Biochemist: The target is a viral JAB domain-containing protein, or possibly one domain of it: MQDFRRDFEAHARQQFPSEACGVIVDGKYWRCRNIADDPTQDFVLDPRDYAVASFYGKIEAVVHSHPQGGIASAVDHCSCVETKTPWHIWSMPDDTWITIEP

The starting binder is a nanobody, numbered sequentially rather than by an antibody scheme: QVQLVESGGGLVQAGGSLRLSCAASGSSISDYDMGWYRQAPGKQRELVAVIMRDGTTKYADSVEGRSTISSDNAKNTVYLQLSSLKPEDTAVYYCNALDIDYFGYEDEYDYWGQGTQVTVSS

A model of the two together, with the target as the first chain:
């Protein structure tokens, strides 16, 4: 669980100022491309990357970054409920992790 | 960077078996997670089996117990053995080389063959 944080943080730093995103499969972080129209303001997990990751194992969580900081949005909460998986969010300016549950 | 050529498809009766081959050139298959996909008429392409660089294999539920993926690094070739074939296995089968180091980073993180047709008759 905690091991995925280092891998995600590296991904998020490389993608800054865009939101980085991915999933946790078998305890490991799987990078996904963010295909949102404006990836500096939103994220959309590439469905192809998600499908490949899910073939390797069960999706245990969704992970994304907030390059500008802030708390989990109402959209994050709604999407988390719809995915029926926990979401881990890294607030980059504050260097804090937030987990929301479905 | 890697070129993939599938062979071994054809017409087979239900209950039969086929062995598909994927010959690679340009790069060693040991550098990739190698997979087989299939696409039936009017359906989306689906992942069938993968053999990872460490030798671990994974299978789609629809073919588990009826398929075996394997590799021969000396021949730079990946195989998919299909048995107990059903009409629903009819599809074009594609070989795929996935460069996991570039997964999610680059548009060109995987490479595809042109496909080989498998047709299962009743």
């Amino acid at each position: 669980m905690q091991d995925f944080r280092r891998d995600f943080e590296a991904h998020a730093r490389q993608q800054f100022p865009s939101e980085a995103c991915g999933v946790i499969v078998d305890g490991k972080y799987w990078r996904c491309r963010n295909i949102a129209d404006d990836p500096t303001q939103d994220f959309v997990l590439d469905p192809r990357d998600y499908a490949v990751a899910s073939f390797y194992g069960k999706i245990e969580a969704v992970v994304h970054s907030h390059p500008q900081g802030g708390i989990a949005s109402a959209v994050d909460h709604c999407s988390c409920v719809e995915t029926k998986t926990p979401w881990h969010i890294w607030s980059m300016p504050d260097d804090t992790w937030i987990t929301i549950e479905p | 960077q890697v070129q993939l050529v599938e062979s071994g498809g054809g017409l087979v009766q239900a209950g039969g078996s086929l062995r598909l081959s994927c010959a690679a050139s340009g790069s060693s298959i040991s550098d990739y997670d190698m997979g087989w996909y299939r696409q039936a008429p009017g359906k989306q392409r689906e992942l069938v089996a993968v053999i990872m660089r460490d030798g671990t294999t994974k299978y789609a539920d629809s073919v588990e117990g009826r398929s075996t993926i394997s590799s021969d690094n000396a021949k730079n070739t990946v195989y998919l053995q299909l048995s107990s074939l059903k009409p629903e296995d009819t599809a074009v089968y594609y070989c795929n080389a996935l460069d996991i180091d570039y997964f999610g980073y680059e548009d060109e993180y995987d490479y595809w063959g042109q496909g080989t047709q498998v047709t299962v008759s009743s």

Where is the site?

Structural biologist: It includes the target's strand residues Trp30 and Arg31, loop residues Cys32 and Arg33, and helical residues Gln15, Asp49, Val52, Ala53, Phe55 and Tyr56. Every structure and outcome here is predicted rather than measured.

Biochemist: The starting design has no reliable pose to read contacts from. Does arginine in place of its CDR3 Tyr102 strengthen or weaken the complex?

Structural biologist: It is predicted to strengthen it, so this candidate becomes the incumbent, the design on which further edits are made. Arg102 only grazes target Arg31, which hardly explains the gain.

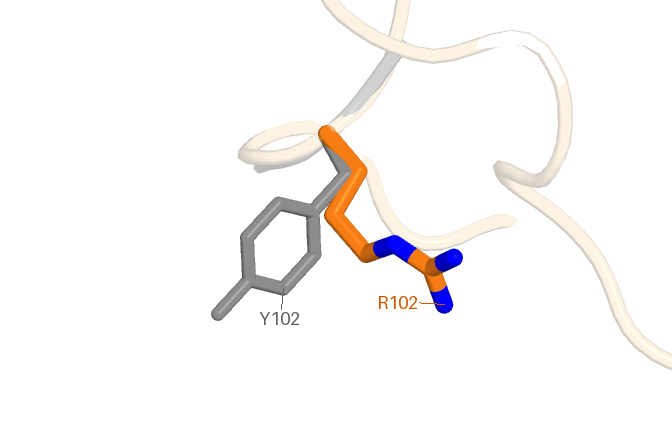
Arginine in place of Tyr102, with the old side chain gray and the new one orange; target residues, blue in these close-ups, are too distant to appear here. The close-ups each come from a single predicted structure, whose polar contacts are dashed; some don't hold up in repeat predictions, and the text doesn't count them.

Biochemist: Phe103 in CDR3 rests against target Trp30, Asp49 and Val52, with a backbone hydrogen bond to Arg31. What's the verdict on tyrosine in its place?

Structural biologist: Unfavorable: weaker predicted binding. No dependable pose emerges, perhaps because the added hydroxyl fits poorly in this partly nonpolar patch.

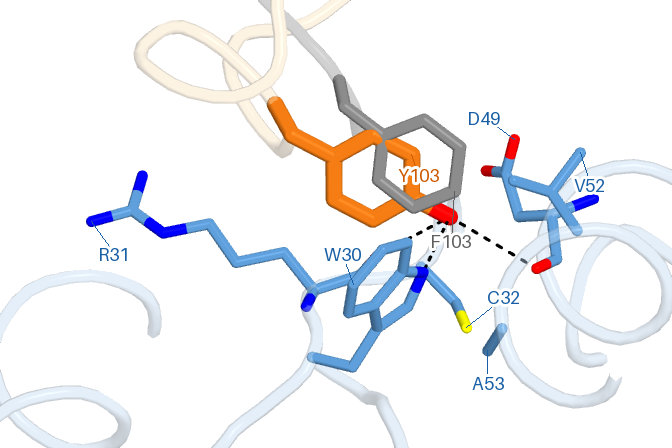
Tyrosine in place of Phe103, with target Trp30, Arg31, Asp49 and Val52.

Biochemist: Lys58 in CDR2 lies against target Phe55 and Tyr56 and hydrogen-bonds to the latter's backbone. Does valine in its place improve recognition?

Structural biologist: No, predicted recognition worsens sharply, and the pose becomes uncertain. Short, branched valine probably lacks the reach, and its side chain cannot donate a hydrogen bond.

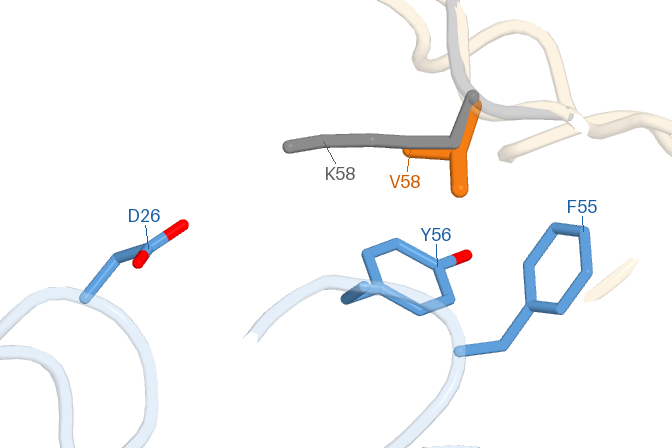
Valine in place of Lys58, overlaid on the incumbent's pose with target Phe55 and Tyr56.

Biochemist: How would you classify proline in place of Phe103, whose ring meets target Trp30, Asp49 and Val52?

Structural biologist: Strongly affinity-reducing in the prediction, with no settled pose. Proline lacks both the aromatic ring and a backbone NH, so packing and the bond to target Arg31 may both suffer.

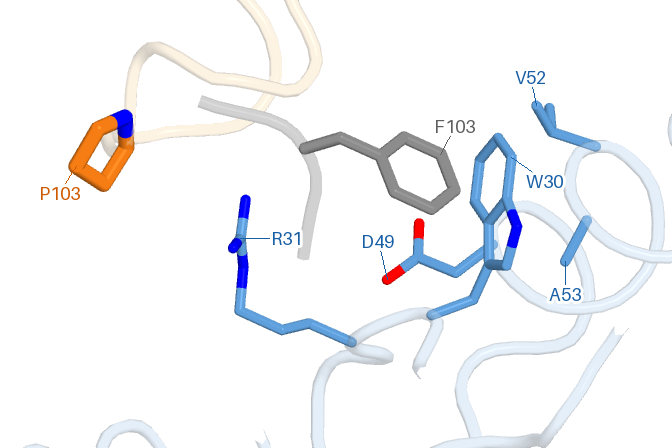
Proline in place of Phe103, overlaid on the incumbent's pose with target Trp30, Arg31 and Val52.

Biochemist: Tyr59 in CDR2 just brushes target Phe55. What do you predict for isoleucine in place of Tyr59, together with tyrosine in place of Phe103 at the target's Trp30 patch?

Structural biologist: Complex formation is predicted to be disfavored, and the new contacts are unclear. Tyr103 is a setback alone, so Ile59 cannot be singled out for blame.

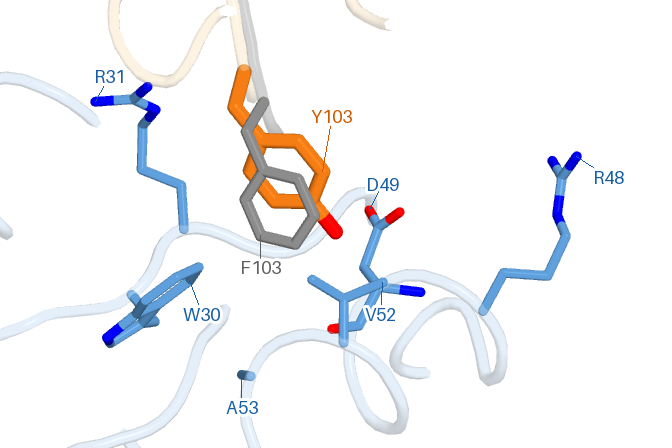
Tyrosine in place of Phe103 in the paired edit, overlaid on the incumbent's pose with target Trp30, Asp49 and Val52.

Biochemist: Ile100 in CDR3 contacts target Trp30 and makes a backbone hydrogen bond to Arg31. Does glutamate in its place strengthen or weaken the complex?

Structural biologist: It greatly weakens the modelled complex, leaving no trustworthy pose. A carboxylate is probably a poor substitute for hydrocarbon against the tryptophan ring.

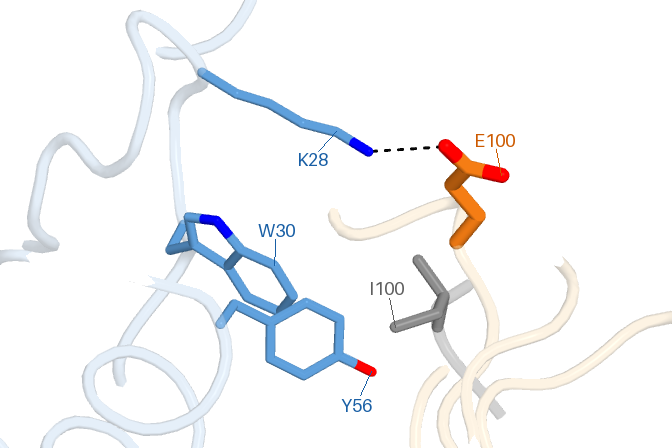
Glutamate in place of Ile100, with target Lys28, Trp30 and Tyr56.

Biochemist: Gly104 in CDR3 skims target His11, Arg31, Cys32, Arg33 and Asp49. What's the verdict on tyrosine in its place?

Structural biologist: Unfavorable: much weaker predicted binding, without a clear pose. With those neighbors so close, there may be no room for a ring.

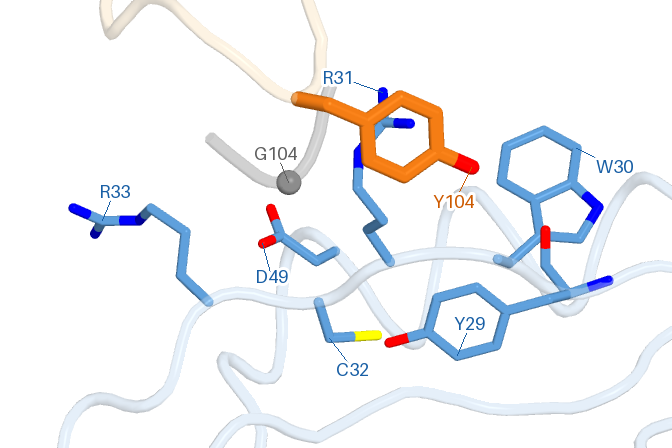
Tyrosine in place of Gly104, overlaid on the incumbent's pose with target Arg31, Cys32, Arg33 and Asp49.

Biochemist: Does asparagine in place of Phe103, the partner of target Trp30, Asp49 and Val52, improve recognition?

Structural biologist: No, computed recognition is far worse, and the binder cannot be placed reliably. A small polar amide presumably cannot replace the ring's broad nonpolar surface.

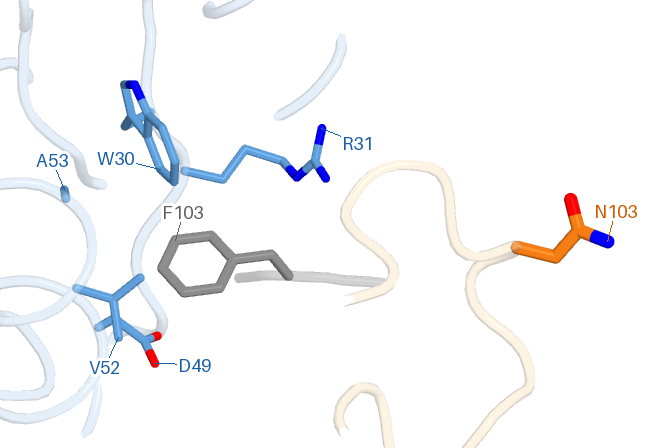
Asparagine in place of Phe103, overlaid on the incumbent's pose with target Trp30, Asp49 and Val52.

Biochemist: Asp33 in CDR1 touches and hydrogen-bonds to target Tyr56. How would you classify tyrosine in its place?

Structural biologist: About neutral for predicted affinity, so the incumbent keeps Asp33. Tyr33 leans on target Trp30 and Tyr56, and the extra packing may offset the lost hydrogen bond.

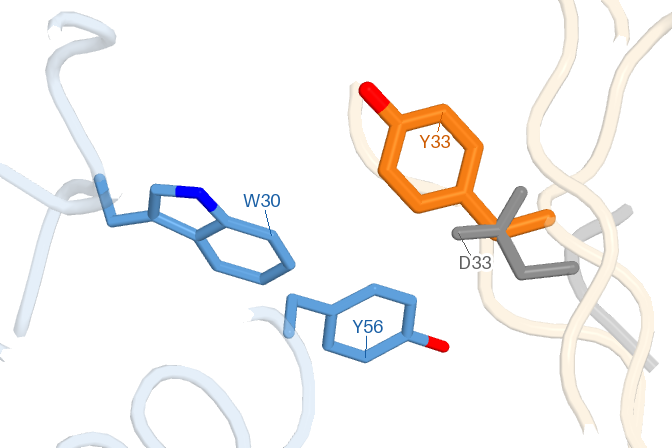
Tyrosine in place of Asp33, with target Trp30 and Tyr56.

Biochemist: Tyr105 in CDR3 sits against target His11, Gln14 and Arg31, hydrogen-bonding to Gln14. What do you predict for asparagine in its place?

Structural biologist: Complex formation is expected to be disfavored, with the pose unresolved. Asparagine probably gives up the ring's contacts and offers little in return.

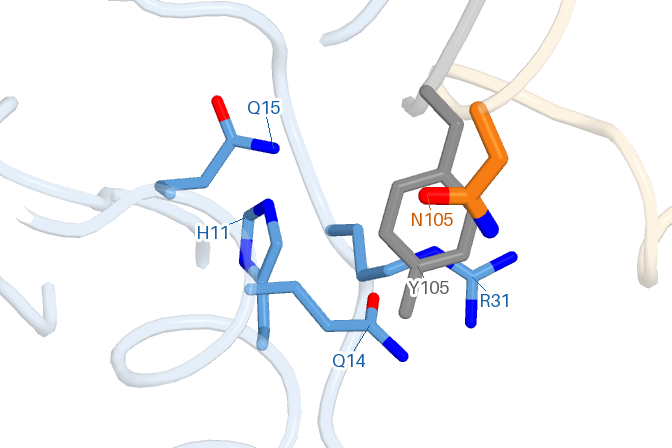
Asparagine in place of Tyr105, overlaid on the incumbent's pose with target His11, Gln14 and Arg31.

Biochemist: Does methionine in place of Tyr59, at the edge of target Phe55, strengthen or weaken the complex?

Structural biologist: Neither, by prediction, and the incumbent stays. Met59 also makes only glancing contact with that ring, suggesting this side chain contributes little.

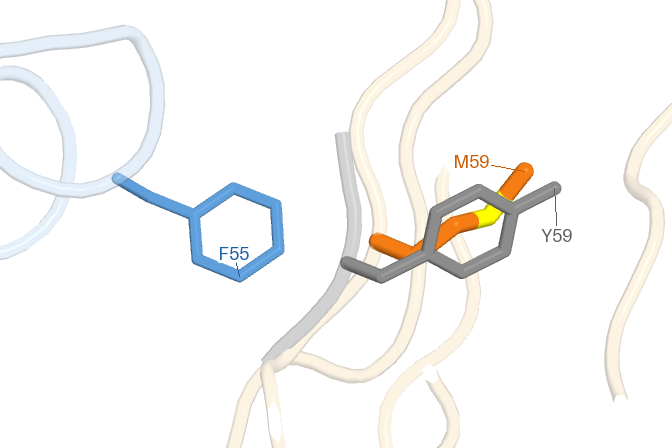
Methionine in place of Tyr59, with target Phe55.

Biochemist: What's the verdict on proline in place of Arg102, which scarcely reaches target Arg31?

Structural biologist: Unfavorable: far weaker predicted binding, and no convincing pose. With so little direct contact to lose, proline's constrained backbone may be distorting CDR3.

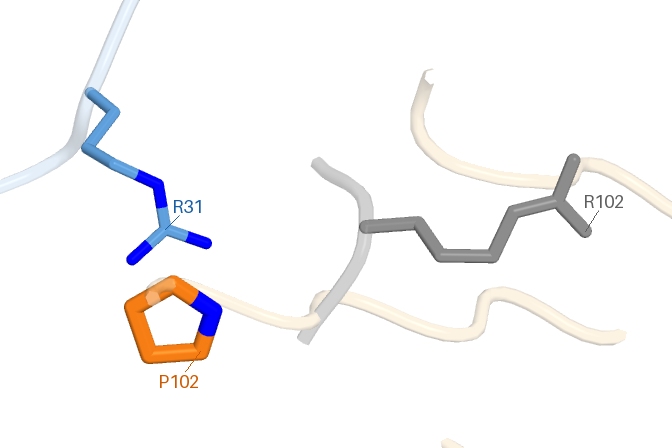
Proline in place of Arg102, overlaid on the incumbent's pose with target Arg31.

Biochemist: Does tryptophan in place of Gly104, which lightly contacts the target's Arg31 to Arg33 stretch, improve recognition?

Structural biologist: No, modelled recognition falls steeply, and the contacts are undefined. As with tyrosine, crowding is plausible, though the loop might also need glycine's flexibility.

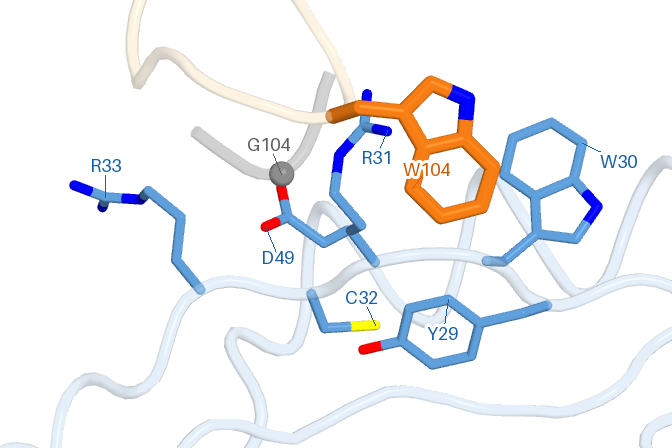
Tryptophan in place of Gly104, overlaid on the incumbent's pose with target Arg31, Cys32 and Arg33.

Biochemist: How would you classify glutamate in place of Asp33, the hydrogen-bond partner of target Tyr56?

Structural biologist: Affinity-reducing in the prediction, with an uncertain pose. The longer side chain may misplace the charge without supplying tyrosine's compensating packing.

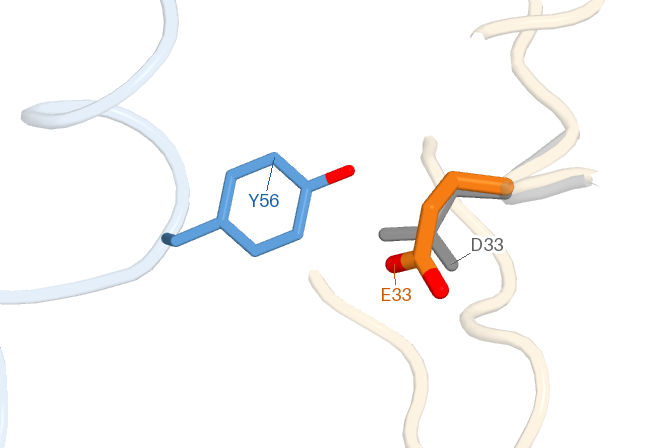
Glutamate in place of Asp33, overlaid on the incumbent's pose with target Tyr56.

Biochemist: What do you predict for glutamate in place of Tyr105, whose ring meets target His11, Gln14 and Arg31?

Structural biologist: Complex formation is predicted to be favored, and Glu105 joins Arg102 in the incumbent. It lies against target Arg31 and forms a salt bridge with it, which may explain why it does better than uncharged asparagine. Elsewhere, binder Tyr109 gains packing against target Asp49 and binder Asp110 a salt bridge with target Arg48, while binder Ile100 loses its backbone bond to target Arg31.

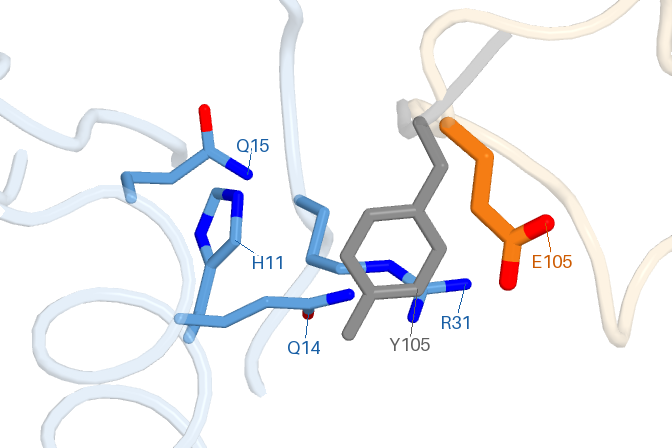
Glutamate in place of Tyr105, with target His11, Gln14, Gln15 and Arg31.

Biochemist: In this incumbent, Lys58 rests on target Phe55. Does tryptophan in its place strengthen or weaken the complex?

Structural biologist: It is predicted to weaken it severely, with no reliable pose. Taken with valine, this suggests the position suits a slender, flexible, positively charged side chain.

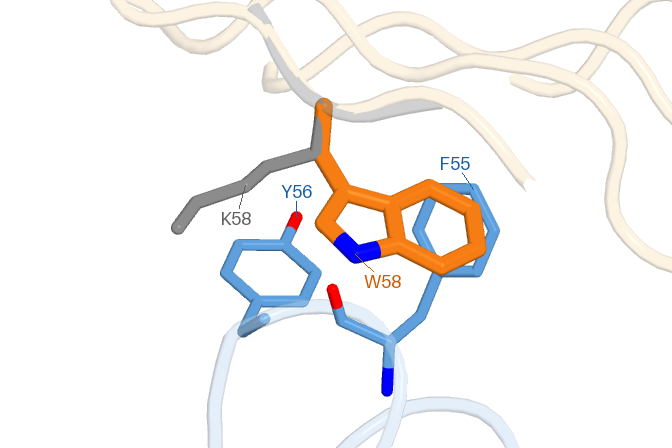
Tryptophan in place of Lys58, overlaid on the incumbent's pose with target Phe55 and Tyr56.

Biochemist: Tyr59 grazes target Phe55, while Tyr109 in CDR3 touches and hydrogen-bonds to target Arg33 and Asp49. What's the verdict on phenylalanine in place of Tyr59 plus asparagine in place of Tyr109?

Structural biologist: Favorable: stronger predicted binding, and both edits enter the incumbent. Phe59 still only brushes target Phe55, Asn109 makes no consistent contact, and binder Asp110 loses its bridge to target Arg48. The contacts don't explain the gain, and neither edit can be credited alone.

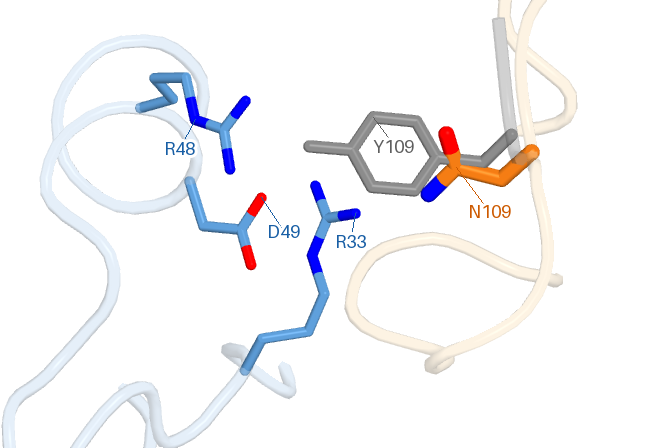
Asparagine in place of Tyr109, with target Arg33, Arg48 and Asp49.

Biochemist: Which candidate is best overall?

Structural biologist: The one carrying Phe59, Arg102, Glu105 and Asn109: QVQLVESGGGLVQAGGSLRLSCAASGSSISDYDMGWYRQAPGKQRELVAVIMRDGTTKFADSVEGRSTISSDNAKNTVYLQLSSLKPEDTAVYYCNALDIDRFGEEDENDYWGQGTQVTVSS

It is predicted to be far better than the start, although confidence in its interface is only moderate.

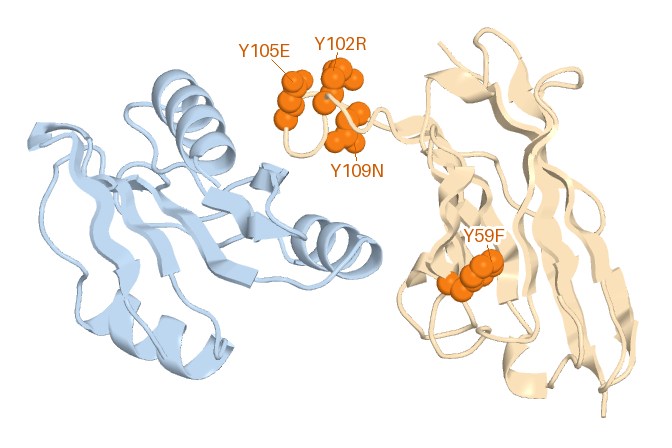
The whole final complex, with the target pale blue, the binder pale orange and the side chains that differ from the start as orange spheres.

Biochemist: So what does this target want from a binder?

Structural biologist: The predictions favor covering its aromatic residues. Binder Leu47, Val50, Lys58 and Ala60 gather on target Phe55. Binder Asp33, Met52 and Ile100 meet target Tyr56, with hydrogen bonds from Asp33 and Lys58. Binder Ile100 and Phe103 cover target Trp30. At target Arg31, the favored arrangement is backbone hydrogen bonds from binder Asp101 and Phe103, plus a salt bridge from Glu105.

On the binder, they favor phenylalanine at 103, nonpolar isoleucine at 100, lysine at 58, glycine at 104 and a negative charge at 105. Arginine is preferred at 102 despite little contact, 33 accepts aspartate or tyrosine, and 59 looks fairly tolerant. They argue against proline at 102 or 103, added polarity at 100 or 103, large rings at 104, valine or tryptophan at 58, asparagine at 105 and a longer acid at 33.